Nanobody edits against a bacterial lipoyl-binding domain-containing protein

The target was a lipoyl-binding domain-containing protein from bacteria.

Target sequence: MFRVPGNPQIYFNENDCWAYVIGNRARIGVTDFVQQNLSDILYFTPPEIGAEIDQFGEVGEIESSKSVFELISPVTGKVISVNKTLEQKPELINENPYESGWVAEIELTDFESDKELLIGFDKYFEIIKKKVEDLNG

Starting nanobody, numbered sequentially along the chain: QVQLVESGGGLVQPGRSLRLSCAASGYTISSYPMAWYRQAPGKQRELVASIIIPEFTSYADSVKGRFTISRDNGKNTVYLQMNSLKPEDTAVYYCNVVTLNYWGQGTQVTVSS

Backbone model:
Amino acid sequence: MFRVPGNPQIYFNENDCWAYVIGNRARIGVTDFVQQNLSDILYFTPPEIGAEIDQFGEVGEIESSKSVFELISPVTGKVISVNKTLEQKPELINENPYESGWVAEIELTDFESDKELLIGFDKYFEIIKKKVEDLNG
Amino acid sequence: QVQLVESGGGLVQPGRSLRLSCAASGYTISSYPMAWYRQAPGKQRELVASIIIPEFTSYADSVKGRFTISRDNGKNTVYLQMNSLKPEDTAVYYCNVVTLNYWGQGTQVTVSS
């Protein structure tokens, strides 16, 4: 049995998108906070494969019955793949936003600089918990 | 409506182990961040451990190396394995769906000689 070596890390931006980083690549998607607020997701419009994306640049859109959410990339790089399953099953973003609901894979080109503006696991949870408390207040 | 039911608490001697379970119903928790909190008498509730997916877990300093959070999405359940228990771990332990701010009724853990 072989295990891929690595020390995977997850980062978040203030636009509620995540980046799951391993080595020189990252998968990106939206958080469970986003998919819950959007309700049923109907369509994913992916970025073009090969596109050069700046940190905080648009990297696709998801459309729900209520509204459209513009994904804002946590990272700088080149789009090397998109999640083709979302063409037929966009609800995976609702059901499993951090795993099968990933949207694009980015080959990283400026991550050490990008990382300075990203939020870690613990801090993101604190921010979201406060947002939820304020909405319920 | 989400319902969370914690179980597995009890009275144990210092140095022993317990495994807490949190079974969720009302919707699927498979990719939501989940957390365990605890509240000792007269103290504020504190975060003990959290999990997004198996690769991404986080722990309070006081429990690192002794506690392990895990999840079994097939059973819609989150676990807290508590090893090397100490009297200061005595508390009511609560399961929480982080982004929905839903809580169970808690399960009592008492560590006493």
């Amino acid at each position: 049995m072989f295990r891929v070596p690595g020390n995977p890390q997850i980062y978040f931006n203030e636009n509620d998108c995540w980046a799951y980083v391993i080595g020189n690549r990252a998968r990106i998607g939206v958080t469970d906070f986003v998919q819950q607020n959007l309700s049923d997701i109907l369509y994913f419009t992916p970025p073009e494969i090969g596109a050069e994306i700046d940190q905080f640049g648009e990297v696709g859109e998801i459309e729900s019955s209520k509204s459209v959410f513009e994904l804002i990339s946590p990272v700088t790089g080149k789009v090397i793949s998109v999640n083709k399953t979302l063409e037929q099953k966009p609800e995976l973003i609702n059901e499993n936003p951090y795993e099968s609901g990933w949207v694009a894979e980015i080959e990283l080109t400026d991550f050490e600089s990008d990382k300075e503006l990203l939020i870690g696991f613990d801090k993101y949870f604190e921010i979201i918990k406060k947002k939820v408390e304020d909405l319920n207040g | 409506q989400v319902q969370l039911v914690e179980s597995g608490g009890g009275l144990v001697q210092p140095g022993r182990s317990l495994r807490l379970s949190c079974a969720a119903s009302g919707y699927t928790i498979s990719s939501y961040p989940m957390a365990w909190y605890r509240q000792a008498p007269g103290k504020q509730r504190e975060l003990v451990a959290s999990i997004i997916i198996p690769e991404f877990t986080s722990y309070a300093d006081s429990v690192k190396g002794r506690f392990t959070i895990s999840r079994d999405n097939g059973k819609n359940t989150v676990y807290l394995q508590m090893n090397s228990l100490k009297p200061e771990d005595t508390a009511v332990y609560y399961c929480n769906v982080v982004t929905l701010n839903y809580w169970g009724q808690g399960t009592q853990v008492t560590v006493s000689s």

All structures and effects described here were computed, and none was confirmed by experiment.

Round 1 tested Ile52Met in the binder's CDR2, and predicted affinity was much lower. Ile52 had rested against a hydrophobic patch formed by the target's Ile10, Phe12, Tyr98, Phe121 and Phe125. The variant could not be placed reliably on the target. Methionine is also hydrophobic, so the patch may depend on the compact, branched shape of isoleucine.

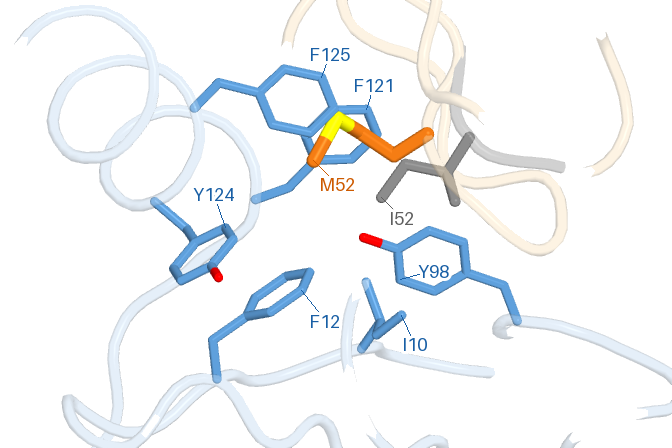
Ile52Met overlaid on the earlier pose near target Ile10, Phe12, Tyr98, Phe121 and Phe125, with the old side chain gray, the new one orange and target residues blue. In every panel, a dashed line is a polar contact in that particular model; the description keeps to bonds found in a majority of the models.

In round 2, Thr99Phe in CDR3 sharply lowered predicted affinity. Thr99 had hydrogen-bonded to the target's Asp32 and lain against both that residue and Ile128. Phenylalanine has no hydroxyl to offer the aspartate and needs far more room, which may explain why no dependable binding mode emerged.

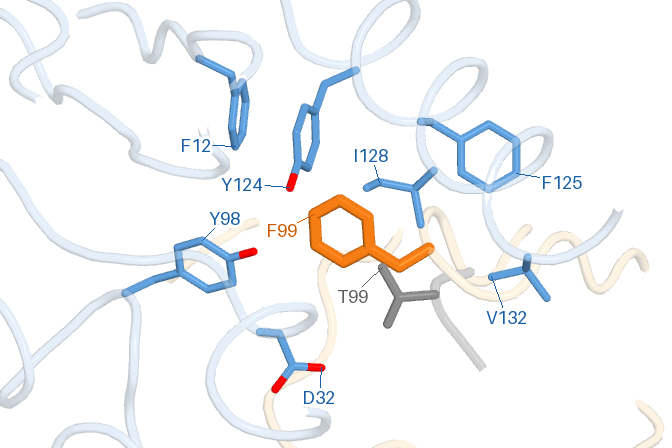
Thr99Phe among target Asp32, Tyr98, Phe125, Ile128 and Val132.

Round 3 made Phe56Val in CDR2, for a lower predicted affinity. The phenylalanine ring had covered the target's Pro8, Gln9, Ile10 and Tyr20. Valine kept Ile10 and Tyr20 and, along with the binder's Ser58, touched target Phe121, but it no longer reached Pro8 or Gln9. The smaller side chain probably left too much of this surface uncovered. The starting sequence remained the working design.

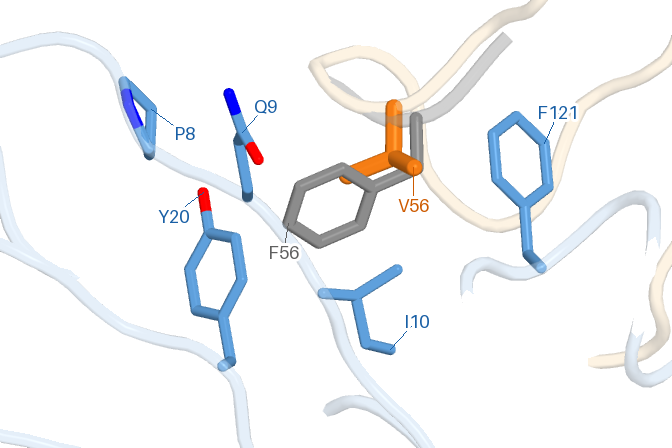
Phe56Val with target Pro8, Gln9, Ile10, Tyr20 and Phe121.

Round 4 combined Pro33Ile+Thr99Ser, in CDR1 and CDR3, and predicted affinity rose. Ile33 kept the proline's contacts with the target's Asp32, Tyr98 and Phe125, added Phe121, and formed a backbone hydrogen bond to Asp32. Unlike proline, isoleucine has a backbone NH to donate, which plausibly accounts for that bond. Ser99 preserved the hydrogen bond to Asp32 while giving up Ile128. Nearby, the binder's Ser31 gained backbone hydrogen bonds with target Gln35 and Glu95, and the binder's Ala35 met target Phe125. Neither edit was tested alone, and both entered the working design.

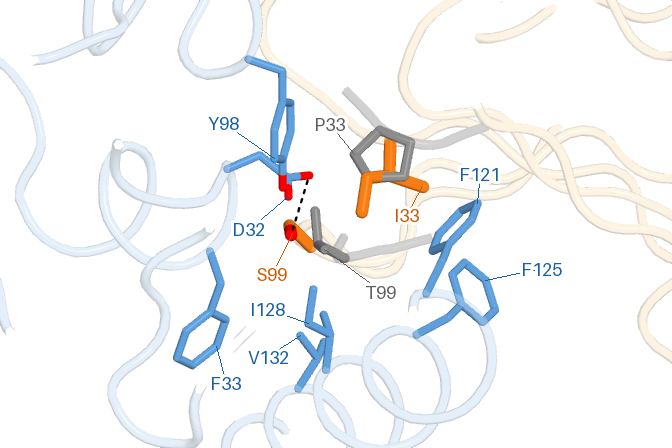
Pro33Ile+Thr99Ser with target Asp32, Phe33, Tyr98, Phe121, Phe125 and Ile128.

Predicted affinity fell in round 5, with Ser31Met+Ile33Trp in CDR1. Ser31 had been hydrogen-bonded to the target's Gln35, Asn94 and Glu95, whereas Met31 only leaned on Asn96. Trp33 retained the backbone bond to target Asp32 and the contacts with Phe121 and Phe125, but exchanged packing against Asp32 and Tyr98 for Phe12 and Tyr124. The binder's Ser30 also lost its bond to target Glu95, and Ile52 lost touch with target Ile10. The added bulk may have shifted CDR1, although the blame could not be divided between the edits.

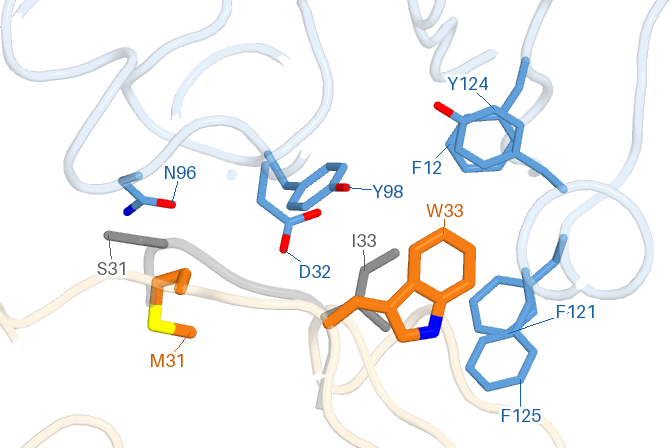
Ser31Met+Ile33Trp with target Phe12, Asp32, Asn96, Tyr98, Phe121, Tyr124 and Phe125.

Round 6 paired Ile33Arg+Ser99Lys and gave a far lower predicted affinity. Both original residues had bonded to the target's Asp32, so positive charges might have seemed suitable, yet the variant had no trustworthy placement. Arginine would bring a charge into the aromatic patch that Ile33 occupied, and lysine would put a long chain where a small hydroxyl had fitted. Either could have been responsible.

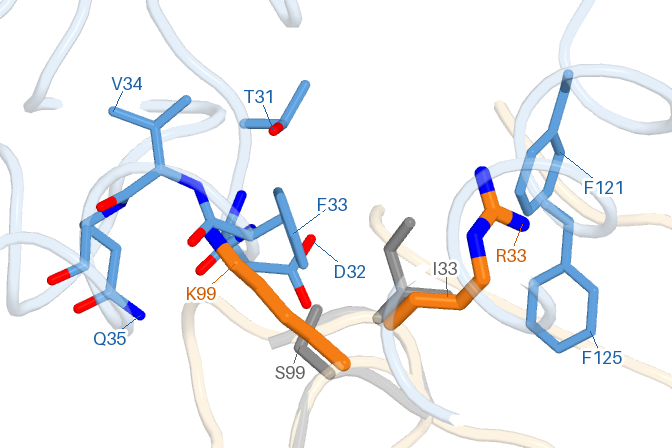
Ile33Arg+Ser99Lys overlaid on the earlier pose, with target Asp32, Phe33, Gln35, Phe121 and Phe125.

With Ser31Gly in round 7, predicted affinity was higher. Glycine gave up the serine's side-chain hydrogen bonds to the backbone of target Asn94 and Glu95, while keeping its own backbone bonds with Gln35 and Glu95. The main chain therefore seemed to be what mattered here, and glycine may have let it settle against the target with less strain. The edit was carried forward.

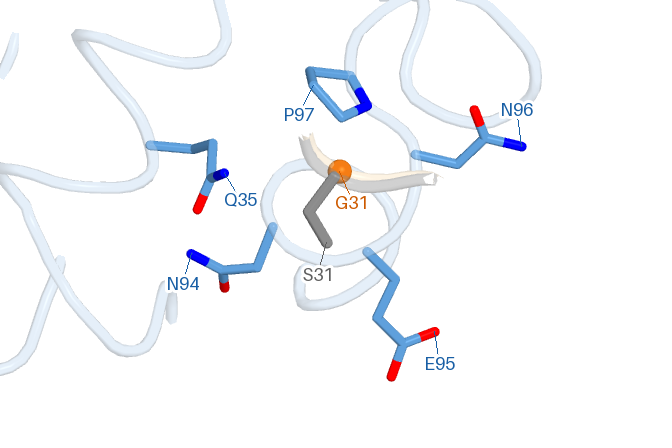
Ser31Gly beside target Gln35, Asn94, Glu95, Asn96 and Pro97.

Round 8 introduced Ser50Thr+Ile53Leu in CDR2, which raised predicted affinity. Thr50 lay against the target's Phe121 and Phe125 as serine had, with an extra methyl group suited to aromatic neighbors. Ile53 had touched only target Glu99, but Leu53 also reached Tyr20 and Tyr98, and the binder's Glu55 gained a hydrogen bond to Tyr20. Fuller coverage of these tyrosines was a plausible reason, though the edits were not separated. Both joined the working design.

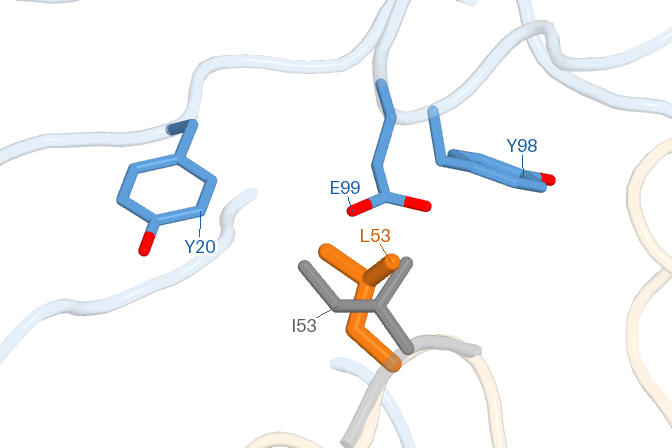
Ile53Leu with target Tyr20, Tyr98 and Glu99.

Round 9 removed a hydroxyl from CDR1 through Tyr27Phe, and predicted affinity increased. Neither residue touched the target consistently, so the contacts did not explain the result. An indirect effect on the shape of the loop was possible. Phe27 was retained.

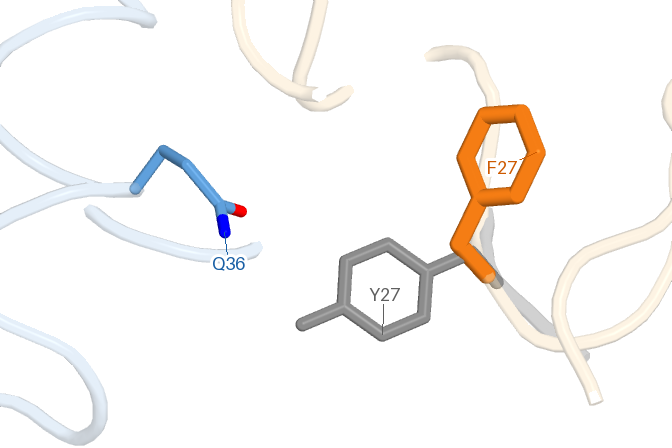
Tyr27Phe with target Gln36.

In round 10, Phe56Tyr+Leu100Phe left predicted affinity much lower. Phe56 had covered the target's Pro8, Gln9, Ile10 and Tyr20, and Leu100 in CDR3 had rested on target Gln36. Both replacements were larger, and one added a polar group. The variant's position on the target was uncertain, and this round alone could not show which edit was at fault.

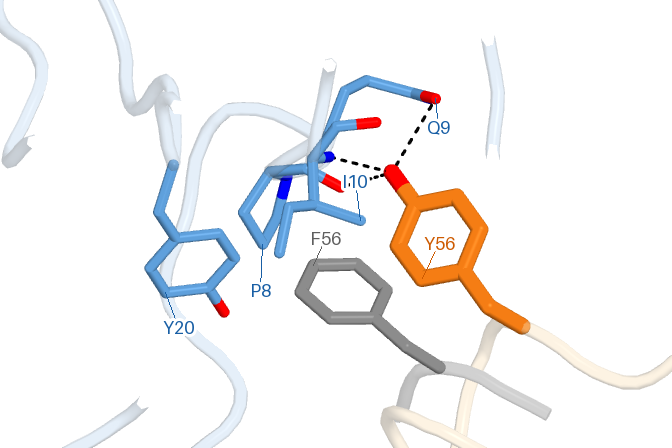
Phe56Tyr with target Pro8, Gln9, Ile10 and Tyr20.

Round 11 tried Phe56Tyr+Asn101His, and predicted affinity again dropped steeply. Asn101 in CDR3 had contacted the target's Val132, but no reliable complex was obtained in which to examine the histidine. The edit shared with the previous round cast suspicion on Tyr56 without clearing either partner.

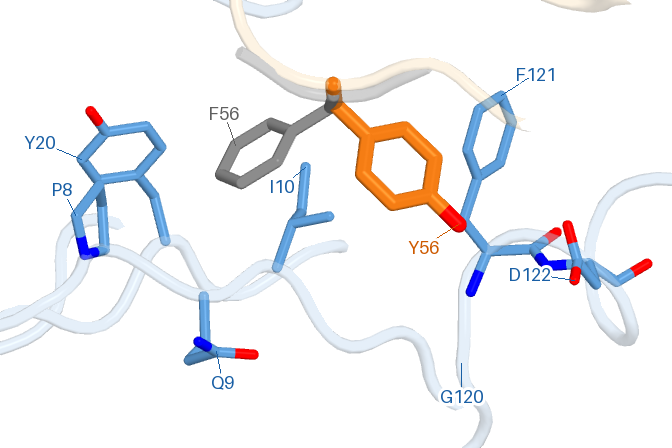
Phe56Tyr overlaid on the earlier pose, with target Pro8, Gln9, Ile10, Tyr20 and Phe121.

The edit in round 12 was Tyr32Arg in CDR1, and it greatly reduced predicted affinity. Tyr32 had packed against the target's Asp32 and Gln36 and hydrogen-bonded to Gln36. Arginine kept the Asp32 contact and the hydrogen bond but lost the packing against Gln36. The binder's Ser30 and Gly31 also lost their bonds to target Glu95, and Gly31 its bond to Gln35, while framework Tyr37 gained a contact with target Phe125. The ring probably helped seat the whole loop, a role that a flexible, charged chain did not fill even beside an aspartate.

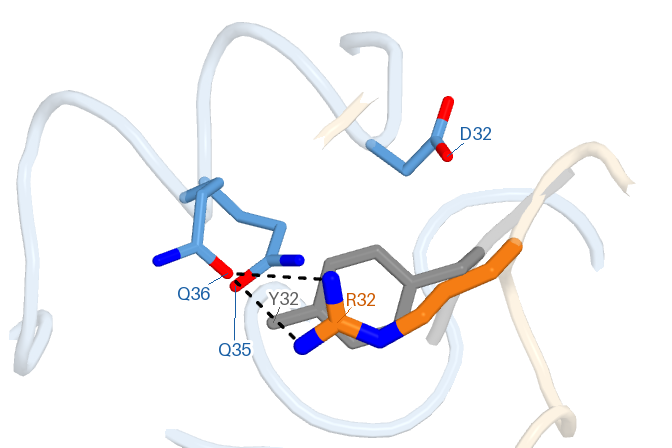
Tyr32Arg with target Asp32, Gln35 and Gln36.

Round 13 added negative charge through Ser30Glu+Leu53Asp. Predicted affinity was far lower. Ser30 had hydrogen-bonded to the backbone of the target's Glu95, and Leu53 had lain against target Tyr98 and Glu99. The variant could not be positioned with confidence. Each new carboxylate would sit near a target glutamate, so repulsion was a reasonable explanation, as was the loss of the serine hydroxyl or the leucine's nonpolar surface.

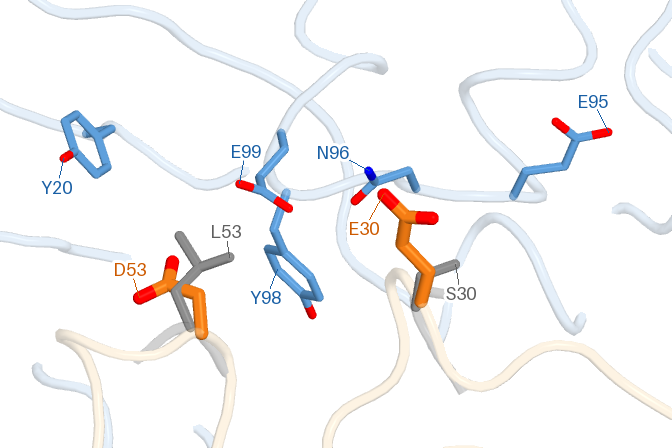
Ser30Glu+Leu53Asp overlaid on the earlier pose, with target Tyr20, Glu95, Asn96, Tyr98 and Glu99.

Round 14 tested Phe56Tyr by itself, with a large fall in predicted affinity. Tyrosine still touched the target's Gln9 and Ile10 but lost Pro8 and Tyr20. The hydroxyl apparently could not be accommodated without moving the ring. This edit could have sufficed for the losses in rounds 10 and 11, leaving the effects of Leu100Phe and Asn101His unknown.

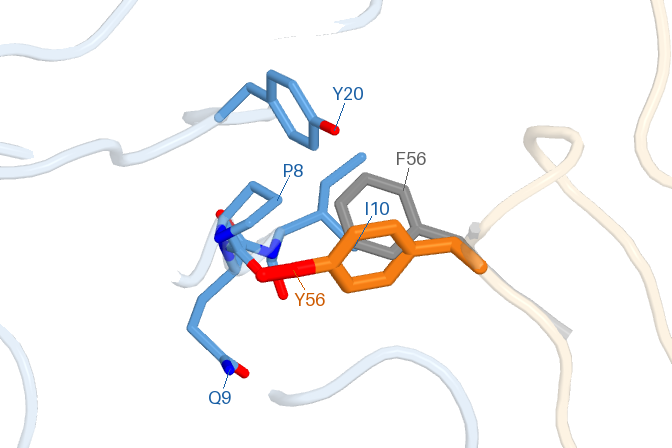
Phe56Tyr with target Pro8, Gln9, Ile10 and Tyr20.

In round 15, predicted affinity was much lower after Ser99Gly in CDR3. Ser99 had sat against the target's Asp32 and hydrogen-bonded to it and to the backbone of target Phe33. Without that side chain, the binder had no convincing placement. Taken with the phenylalanine and lysine variants, this suggested that the site needed a small hydroxyl-bearing residue, although glycine may also have loosened the loop.

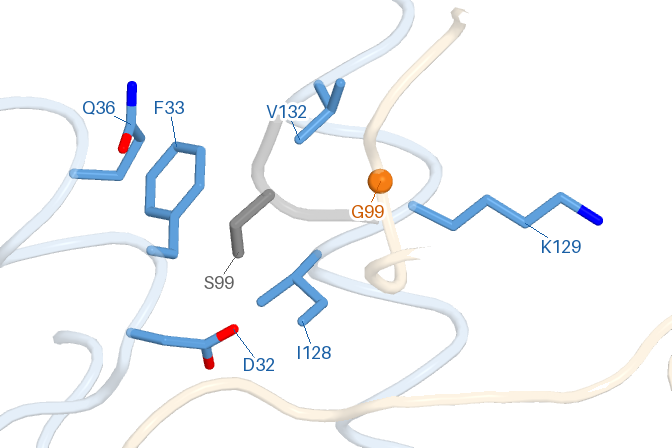
Ser99Gly overlaid on the earlier pose, with target Asp32, Phe33, Gln36, Ile128, Lys129 and Val132.

The best design overall was the working design from round 9, which carried Tyr27Phe+Ser31Gly+Pro33Ile+Ser50Thr+Ile53Leu+Thr99Ser. Its predicted affinity was much higher than that of the starting nanobody, and its interface was modelled with confidence.

Final sequence: QVQLVESGGGLVQPGRSLRLSCAASGFTISGYIMAWYRQAPGKQRELVATIILPEFTSYADSVKGRFTISRDNGKNTVYLQMNSLKPEDTAVYYCNVVSLNYWGQGTQVTVSS

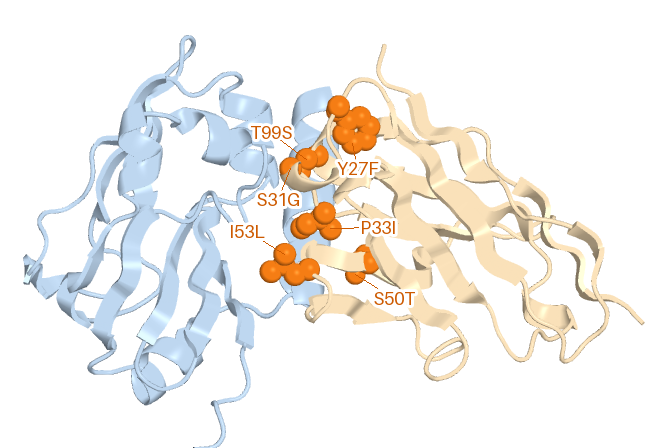
The whole final complex, with the target pale blue, the binder pale orange and the side chains that differ from the start as orange spheres.

The predictions favored closely fitting hydrophobic side chains over the target's Ile10, Phe12, Tyr98, Phe121 and Phe125. Binder Ile33 and Ile52 covered this patch, with Thr50, Leu53 and Val98 around it, and Phe56 spanned the adjoining surface from target Pro8 to Tyr20. Beside the patch, they favored hydrogen bonds to target Asp32 from the backbone of binder residue 33 and from a small hydroxyl at position 99. In CDR1, the preferred arrangement had Ser30 and Gly31 bonded to the backbone of target Glu95, and the Tyr32 ring against target Asp32 and Gln36. Phe27 was also preferred, without a direct contact.

The predictions disfavored methionine at binder position 52, valine or tyrosine at 56, arginine at 32, and phenylalanine or glycine at 99. On the weaker evidence of paired edits, they also argued against bulky residues at 31 and 33, positive charges at 33 and 99, and negative charges at 30 and 53. Overall, they favored modest changes that improved the fit while preserving the hydrogen bonds to the target's Asp32 and Glu95.